The target is UPF0102 protein A3J85_06385, from Desulfobacteraceae.

Target sequence: MPDDRKFLGREGESAALEFLQTHGFKILETNFRTRAAEIDMIAKDHETLCFIEVKTRRSIKKGLPKESVTPSKQHKIILGASFYLKKHRLLESRIRFDVIEVFEKEGRFEFNLIKNAFQAG

Starting nanobody (VHH), numbered sequentially along the chain: QVQLQESGGGLVQPGGSLRLSCAASGLTSDIVAMGWFRQAPGKEREFVAMIVWLGNRTDYADSVKGRFTISRDNGKNTVYLQMDSLKPEDTAVYYCAALLVDDDSLDSDSVKVSWGQGTQVTVSS

Predicted complex (target, then binder):
């Protein structure tokens, strides 16, 4: 049997992807990795290029939205965004860093999308 | 190719300050971040500080937070490490590093690191 966290993570990420699509996001890439950085999802919200962290949780007990992504994790996401933007020649794009929280509750997924959860500068 | 030139190392008393510089030259357009690592005798090279071009976002090793400050010249490929309240355990060779996108690869793990030759920092009474 797969471990609960592993199973929940995969289903949670798939559910988050579907939630974003039904809310007008165009998914460009999932699980973008370099040796230095990793980004869960990259998507467009209208004209804004969004770098999205997926947080899967079992409990409603959570910190404030601004505290859910540590400064160290923010740094890694920002570094990953810098690689993506340069690789794809998108340095002039309007960008945003979002967090989507995914909660499993009584066999359902609930979502809390936090737009502009942190900034590069 | 990217060439990195460090300067500013030296001998300083505990509690003193030094400012390191690292200038990047050559094909610098692919740089996305620059930073500093250090290696004390008999130890492995360790991360000290980094600044990402996007937003000039900084990160530091816990051992130097509050004492060291990394910064970048506006519009240039030069970074500085201001080292204040220096301690004997900060004694090391300090290496500048640049992280670059490899322009020959479309793969998501295409990261290249260029290293400087290092500059000695010695903190001794």
């Amino acid at each position: 049997m797969p471990d609960d966290r592993k199973f929940l993570g995969r289903e949670g990420e798939s559910a988050a992807l579907e939630f974003l699509q039904t809310h007008g996001f165009k998914i460009l890439e999932t699980n973008f990795r370099t040796r230095a950085a990793e980004i869960d999802m990259i998507a467009k919200d209208h004209e804004t290029l969004c770098f999205i962290e997926v947080k899967t949780r079992r409990s409603i007990k959570k910190g404030l939205p601004k505290e859910s992504v540590t400064p160290s994790k923010q740094h890694k996401i920002i570094l990953g965004a810098s690689f993506y933007l340069k690789k794809h020649r998108l340095l002039e794009s309007r960008i945003r860093f979002d967090v989507i929280e995914v909660f499993e509750k009584e066999g359902r997924f609930e979502f809390n999308l936090i737009k502009n959860a942190f900034q590069a500068g | 190719q990217v060439q990195l030139q460090e300067s500013g190392g030296g001998l300083v008393q505990p509690g003193g300050s030094l400012r390191l510089s690292c200038a990047a030259s050559g094909l610098t357009s692919d740089i996305v971040a620059m930073g500093w690592f250090r290696q004390a005798p008999g130890k492995e090279r360790e991360f000290v500080a980094m600044i990402v071009w996007l937003g000039n976002r900084t990160d530091y090793a816990d051992s130097v937070k509050g004492r060291f400050t990394i910064s970048r010249d506006n519009g240039k490929n030069t970074v500085y490490l201001q080292m204040d309240s220096l301690k004997p355990e900060d004694t090391a060779v300090y290496y500048c590093a640049a992280l670059l996108v490899d322009d020959d690869s479309l793969d998501s793990d295409s990261v290249k690191v260029s290293w400087g030759q290092g500059t000695q920092v010695t903190v001794s009474s």

All structures and binding outcomes here were predicted by computer rather than measured.

## Candidate 1: D30P+V32I

The first candidate made two substitutions in the nanobody's CDR1 loop, D30P+V32I. D30 only grazed the target's K86, while V32 rested against target S82, F83 and K86. The calculation strongly disfavored the pair relative to the starting design, which remained the current lead. No reliable bound arrangement emerged. Proline may have constrained the loop, or isoleucine crowded the contact, but their effects could not be separated.

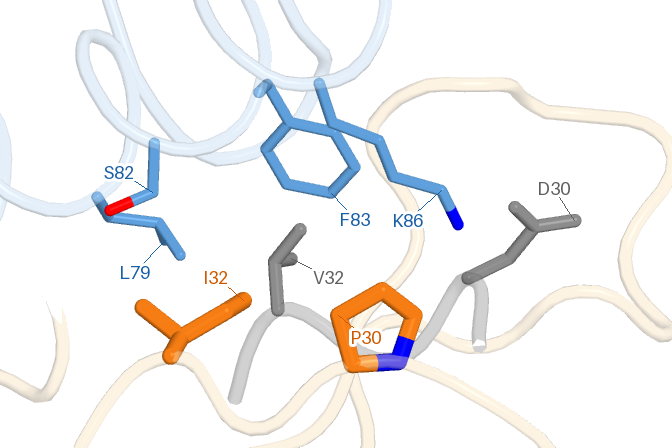
V32I and D30P near target L79, S82, F83 and K86, with old side chains in gray, new ones in orange and target residues in blue. Each close-up shows one of several predicted models, with close polar atoms joined by dashes; some don't hold up in repeat predictions, and the text doesn't count them.

## Candidate 2: V32E+L106I

V32E+L106I put a carboxylate beside target S82, F83 and K86, and altered a CDR3 leucine whose backbone hydrogen-bonded to target K87. This was expected to be a much weaker binder, and it could not be placed confidently on the target. Despite the nearby lysine, partly burying a charge against phenylalanine may have been costly.

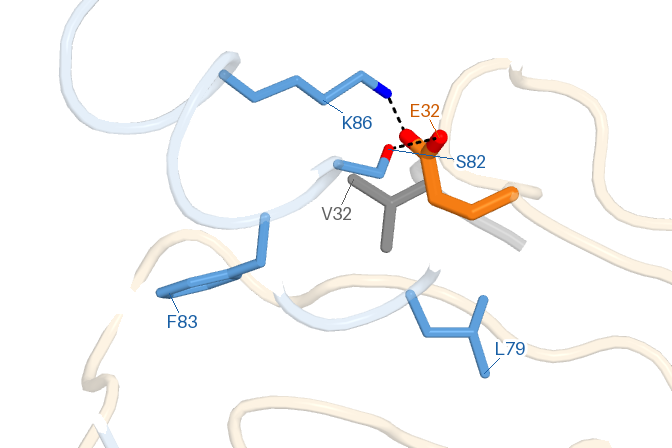
V32E beside target L79, S82, F83 and K86.

## Candidate 3: D30V+G55A

D30V+G55A changed two peripheral residues: D30 brushed target K86, and G55, in CDR2, brushed target A120 and G121. The result was heavily disfavored, with no dependable model of the complex. Such faint contacts do not explain the drop, though loop shape might, since glycine allows backbone angles that other residues resist.

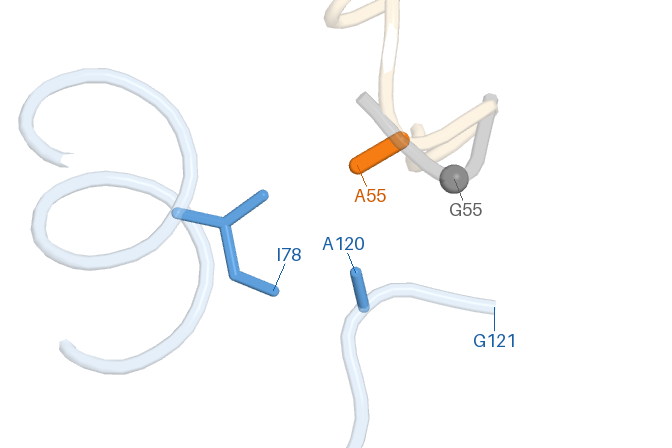
G55A, laid onto the earlier design's pose, near target I78, A120 and G121.

## Candidate 4: S29G+D109A

Next came S29G+D109A. The binder's S29 made a backbone hydrogen bond to target K86, and D109 lay just within reach of target R33 and R35. A weaker binder was predicted. G29 kept the bond and A109 settled against target T34, so the cost may have come from a floppier CDR1 or from losing a negative charge near two arginines.

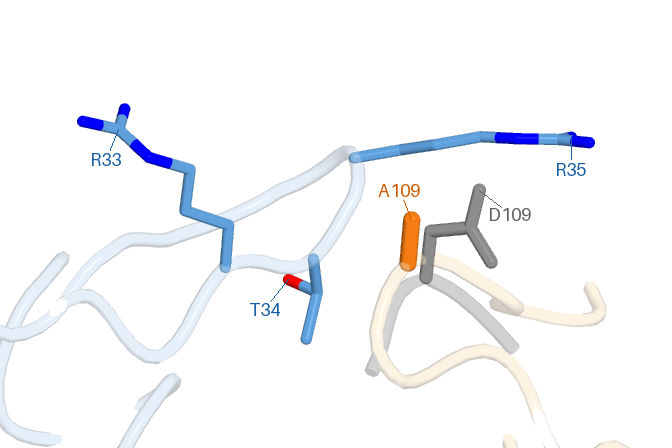
D109A alongside target R33, T34 and R35.

## Candidate 5: V32L+S108P

V32L+S108P enlarged the valine facing target S82, F83 and K86, and replaced a serine that touched target R33 and hydrogen-bonded to its backbone. The calculation disfavored this by a wide margin and found no convincing binding pose. Leucine might have fitted poorly, or proline might have distorted CDR3.

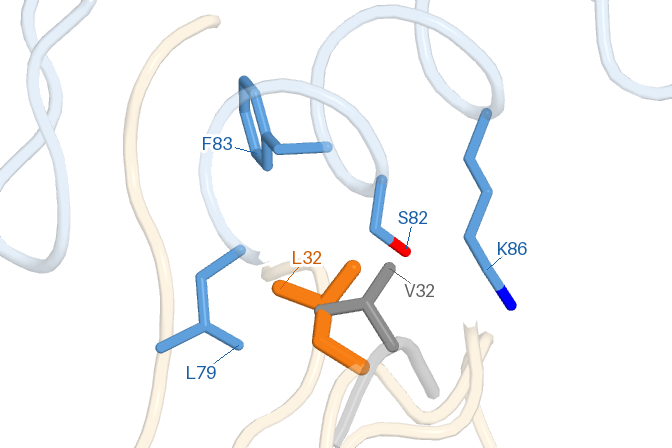
V32L among target L79, S82, F83 and K86.

## Candidate 6: M50D+S108D

M50D+S108D introduced two aspartates. In the starting nanobody, M50 lay against target H75, and S108 bonded to the backbone of target R33. The pair was expected to make a stronger binder and became the current lead.

D50 now hydrogen-bonded to target H75, while D108 gave up the serine's bond and only skimmed target R33, T34 and K87. A polar partner for the histidine plausibly helped, as might a negative charge near arginine and lysine.

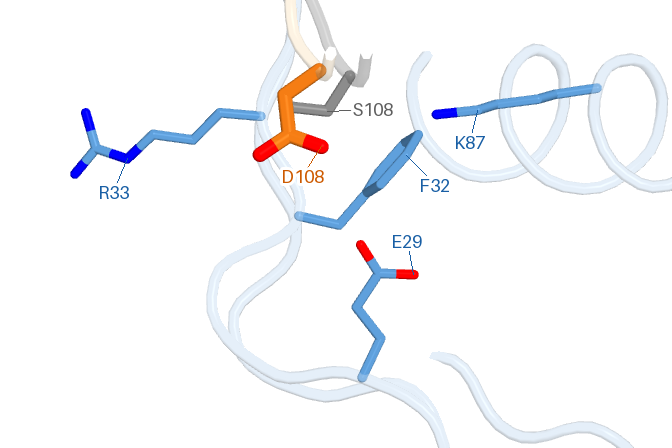
S108D with target E29, F32, R33 and K87.

## Candidate 7: L99I+D107S

L99I+D107S altered CDR3 of the new lead, where L99 touched target L79 and D107 had no lasting contact. Predicted binding was essentially unchanged, and the lead stayed. Neither new residue engaged the target consistently, suggesting that the leucine's contact was dispensable here.

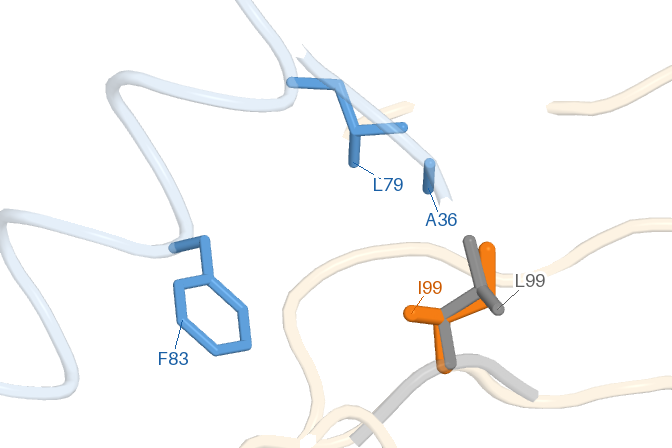
L99I near target A36, L79 and F83.

## Candidate 8: V32I+L106I

Two earlier substitutions met in V32I+L106I. V32 still sat against target S82, F83 and K86, while L106 had no stable partner. The calculation was indifferent, and neither was kept.

I32 added target L79 to the valine's contacts, and the backbone of I106 hydrogen-bonded to target K87. Isoleucine could evidently fit at position 32, which cast suspicion on D30P in candidate 1, although the background differed.

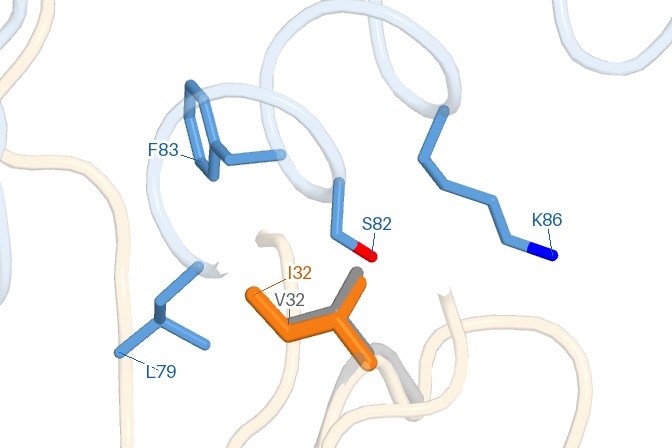
V32I facing target L79, S82, F83 and K86.

## Candidate 9: V52T+L106I

V52T+L106I changed the same unengaged leucine along with a CDR2 valine nestled against target I78 and L79. The expected result was a far weaker binder, for which no trustworthy pose appeared. Because L106I had just been tolerated, V52T was the likelier cause. Threonine resembles valine in shape but would bring a hydroxyl to a greasy surface.

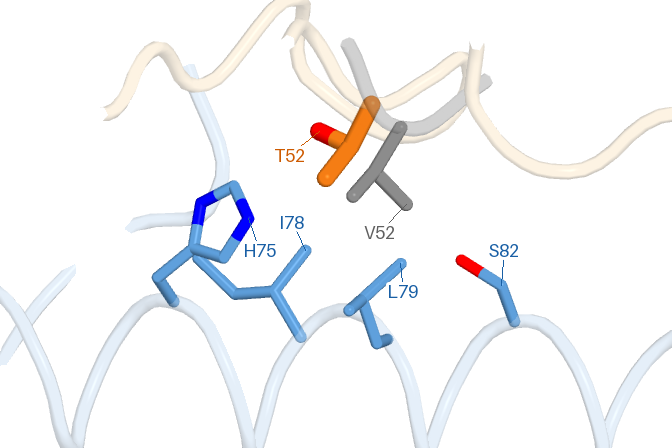
V52T beside target H75, I78, L79 and S82.

## Candidate 10: D50M+V52I

D50M+V52I removed the aspartate bonded to target H75 and enlarged the valine on target I78 and L79. It came out about level with the current lead in the calculation and was not adopted. M50 leaned on target H75 again, and I52 reached all three of these target residues. Extra packing may have offset the lost hydrogen bond.

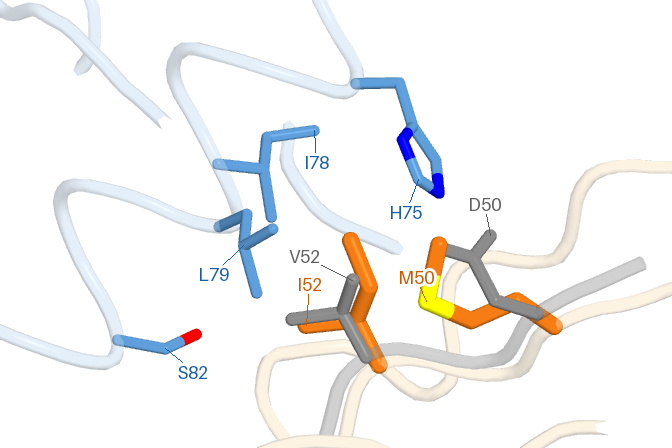
V52I and D50M with target H75, I78, L79 and S82.

## Candidate 11: D59Y+S110G

In D59Y+S110G, the outgoing aspartate touched target H75, and the serine had no regular contact. The calculation favored this candidate, and both substitutions were carried forward.

Y59 spread across target P71, S72 and H75, a helical surface suited to a broad aromatic ring. G110 found no steady partner, but the neighboring D109 gained contact with target T34. Tyrosine offered the more direct explanation, though glycine may have helped CDR3 settle.

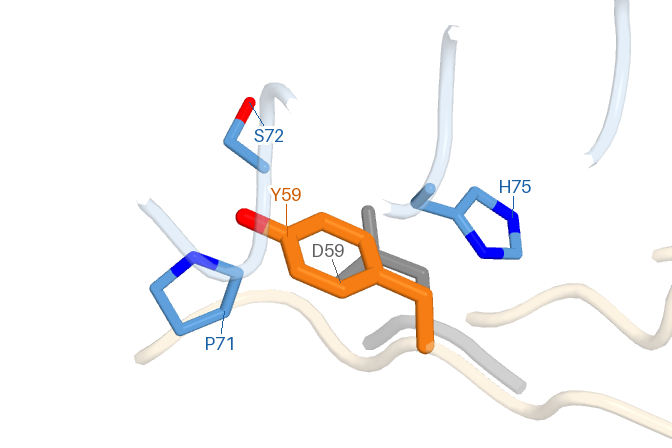
D59Y next to target P71, S72 and H75.

## Candidate 12: V52I+R57S

V52I+R57S changed two CDR2 residues. In the current lead, V52 touched target L79, while R57 lay along target I78 and hydrogen-bonded to the target's Q74 and Q119 backbone. Expected to be a stronger binder, this candidate took over as lead.

I52 covered target H75, I78 and L79. S57 kept contact with target I78 and bonded to the backbone of target G121. Fuller hydrophobic packing and a shorter polar side chain, with less freedom to lose on binding, could both have contributed.

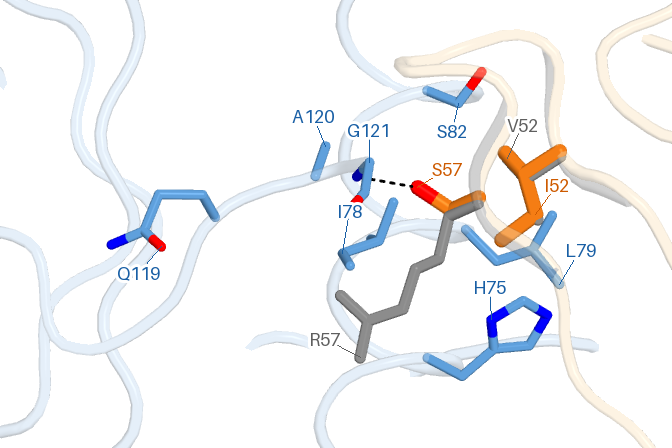
R57S and V52I amid target H75, I78, L79, Q119 and G121.

## Candidate 13: G55V+V113Q

G55V+V113Q replaced residues with only glancing contacts, G55 to target A120 and G121, and V113 to target R35. The pair was disfavored by the calculation. Q113 made no lasting contact, and V55 pressed on target A120. Meanwhile the binder's L54 left target I78, A81 and S82 for L91, suggesting that a branched neighbor had pushed it out of place.

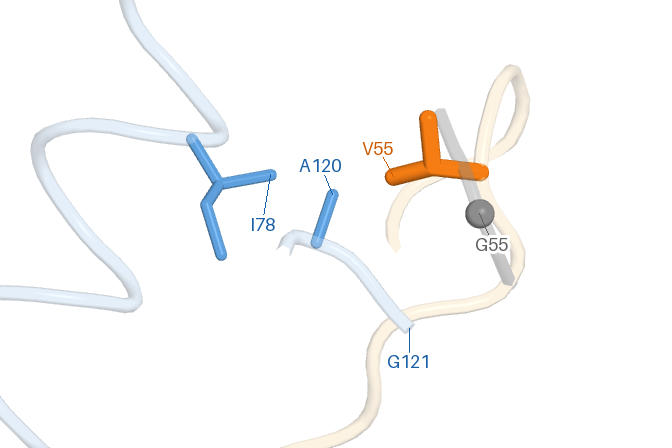
G55V near target I78, A120 and G121.

## Candidate 14: D50M+S57R

D50M+S57R restored two starting residues. D50 had been hydrogen-bonding to target H75, and S57 to the target's G121 backbone while touching I78. This reversal was expected to give a weaker binder.

R57 recovered its bonds to target Q74 and Q119, but M50 had no steady contact. Y59 also lost target P71, and D109 its bond to the backbone of target R35. That supported keeping D50 and S57, without showing which mattered more.

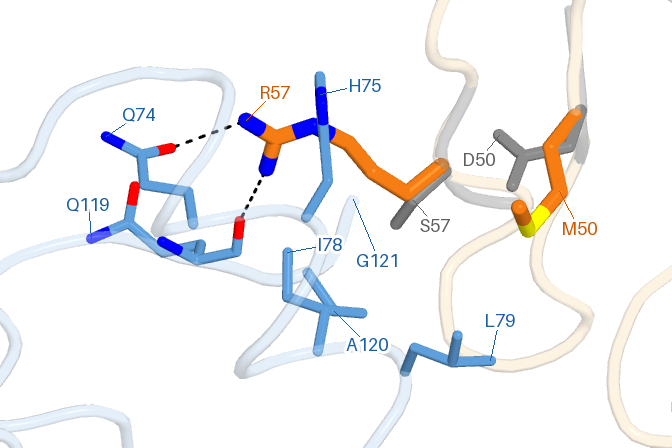
S57R and D50M with target Q74, H75, I78, Q119 and G121.

## Candidate 15: L54N+V111N

L54N+V111N swapped two hydrophobic side chains for amides. L54 sat among target I78, A81, S82, L85, I95 and A120. V111 touched target T34, R35 and F83, with a backbone hydrogen bond to R35. The calculation strongly disfavored the change.

N54 merely brushed target S82, L85 and L91, whereas N111 held on to target R35 and F83. The binder's S57 and D109 lost contacts too. Vacating the leucine's hydrophobic pocket probably did the most harm, although L54N was never tried alone.

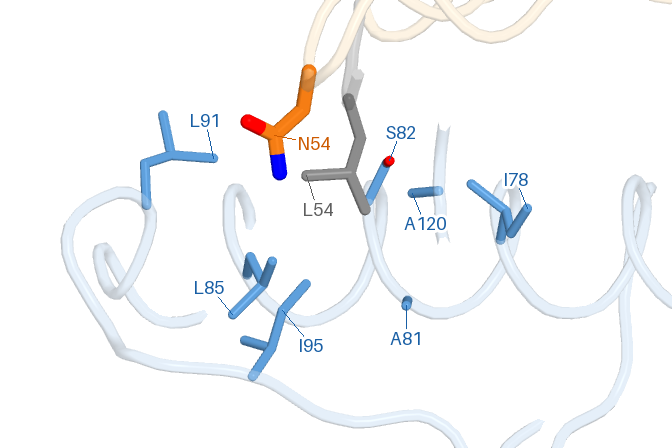
L54N among target I78, A81, S82, L85, L91, I95 and A120.

## Candidate 16: G55N+Y59K

With G55N+Y59K, the glycine beside target A120 and G121 became asparagine, and the tyrosine covering target P71, S72 and H75 became lysine. A much weaker binder was expected.

N55 touched target I78 and bonded to the target's A120 backbone, but K59 retained only target H75. L54 lost target A81 and A120, and S57 switched its hydrogen bond from target G121 to H75. The new bonds apparently could not make up for lost packing.

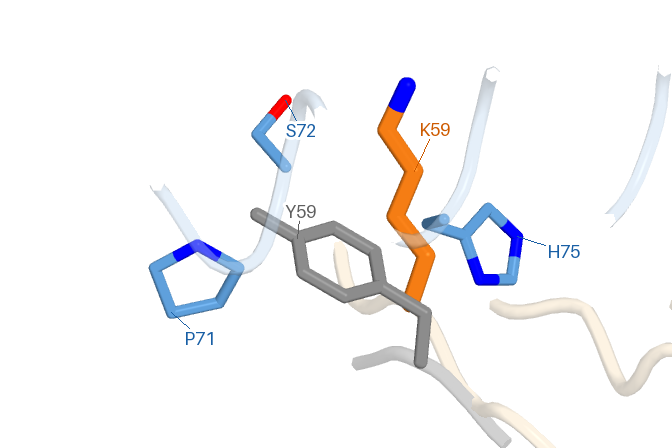
Y59K beside target P71, S72 and H75.

## Candidate 17: I52L+D109Q

I52L+D109Q reshaped the side chain on target H75, I78 and L79, and neutralized an aspartate that touched target T34 and formed a salt bridge and hydrogen bond with target R35. The calculation showed no clear preference, so the lead was retained.

L52 kept the same partners, while Q109 kept only target T34. The binder's W53 gained target S82, L85 and K86, as its V101 lost K86. Either the salt bridge mattered little or the new packing compensated.

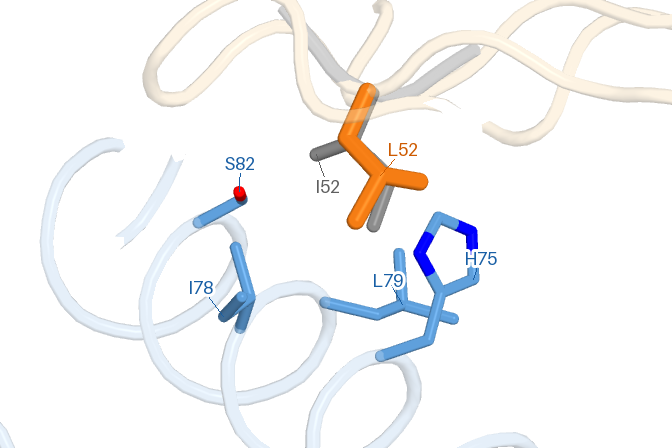
I52L against target H75, I78, L79 and S82.

## Candidate 18: G55D+Y59V

G55D+Y59V revisited the glycine near target A120 and G121 and the tyrosine on target P71, S72 and H75. It was sharply disfavored relative to the current lead.

D55 contacted both of the glycine's neighbors and bonded to the backbone of target G121, but V59 reached only target H75. L54 lost target I78, A81 and I95. Once again, a missing ring and a displaced leucine were plausible causes.

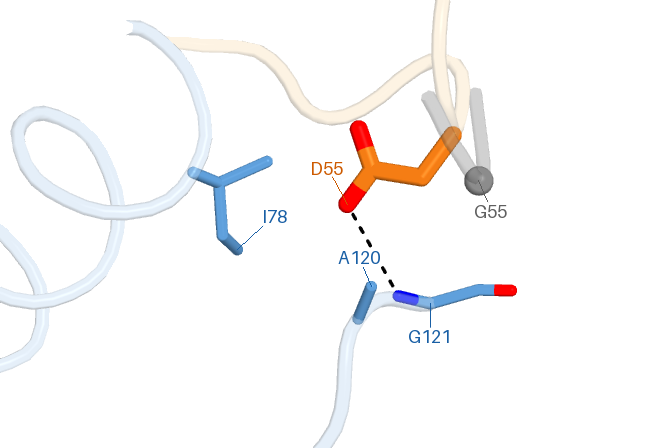
G55D alongside target I78, A120 and G121.

## What this target wants from a binder

The best design was candidate 12, carrying M50D+V52I+R57S+D59Y+S108D+S110G. It had a confidently modelled interface and was expected to be a far stronger binder than the starting nanobody.

Final sequence: QVQLQESGGGLVQPGGSLRLSCAASGLTSDIVAMGWFRQAPGKEREFVADIIWLGNSTYYADSVKGRFTISRDNGKNTVYLQMDSLKPEDTAVYYCAALLVDDDSLDDDGVKVSWGQGTQVTVSS

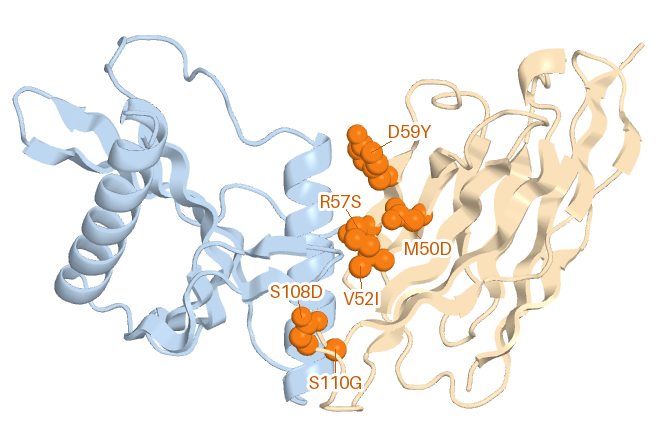
The whole final complex, with the target in pale blue, the binder in pale orange and side chains that differ from the start as orange spheres.

The predictions favored a hydrophobic center in CDR2: isoleucine or leucine at binder position 52 over target I78 and L79, and leucine at 54 in the pocket lined by target A81, L85 and I95. Around it they favored tyrosine at 59 across target P71, S72 and H75, aspartate at 50 bonding to that histidine, and serine at 57. Substitutions came in pairs, so these individual roles remain inferences.

Beyond CDR2, the preferred design set compact hydrophobic residues, V32, V101 and V111, around target F83. Its acidic D108 and D109 lay near target R33 and R35, although the salt bridge appeared replaceable.

The calculations argued against polar replacements at binder positions 32, 52 and 54, and against giving up the ring at 59. Candidates that introduced a loop proline or replaced D30 also fared poorly. Glycine looked safest at 55: every candidate that changed it was disfavored, and wherever a pose was available, new contacts there came with lost packing at the binder's L54.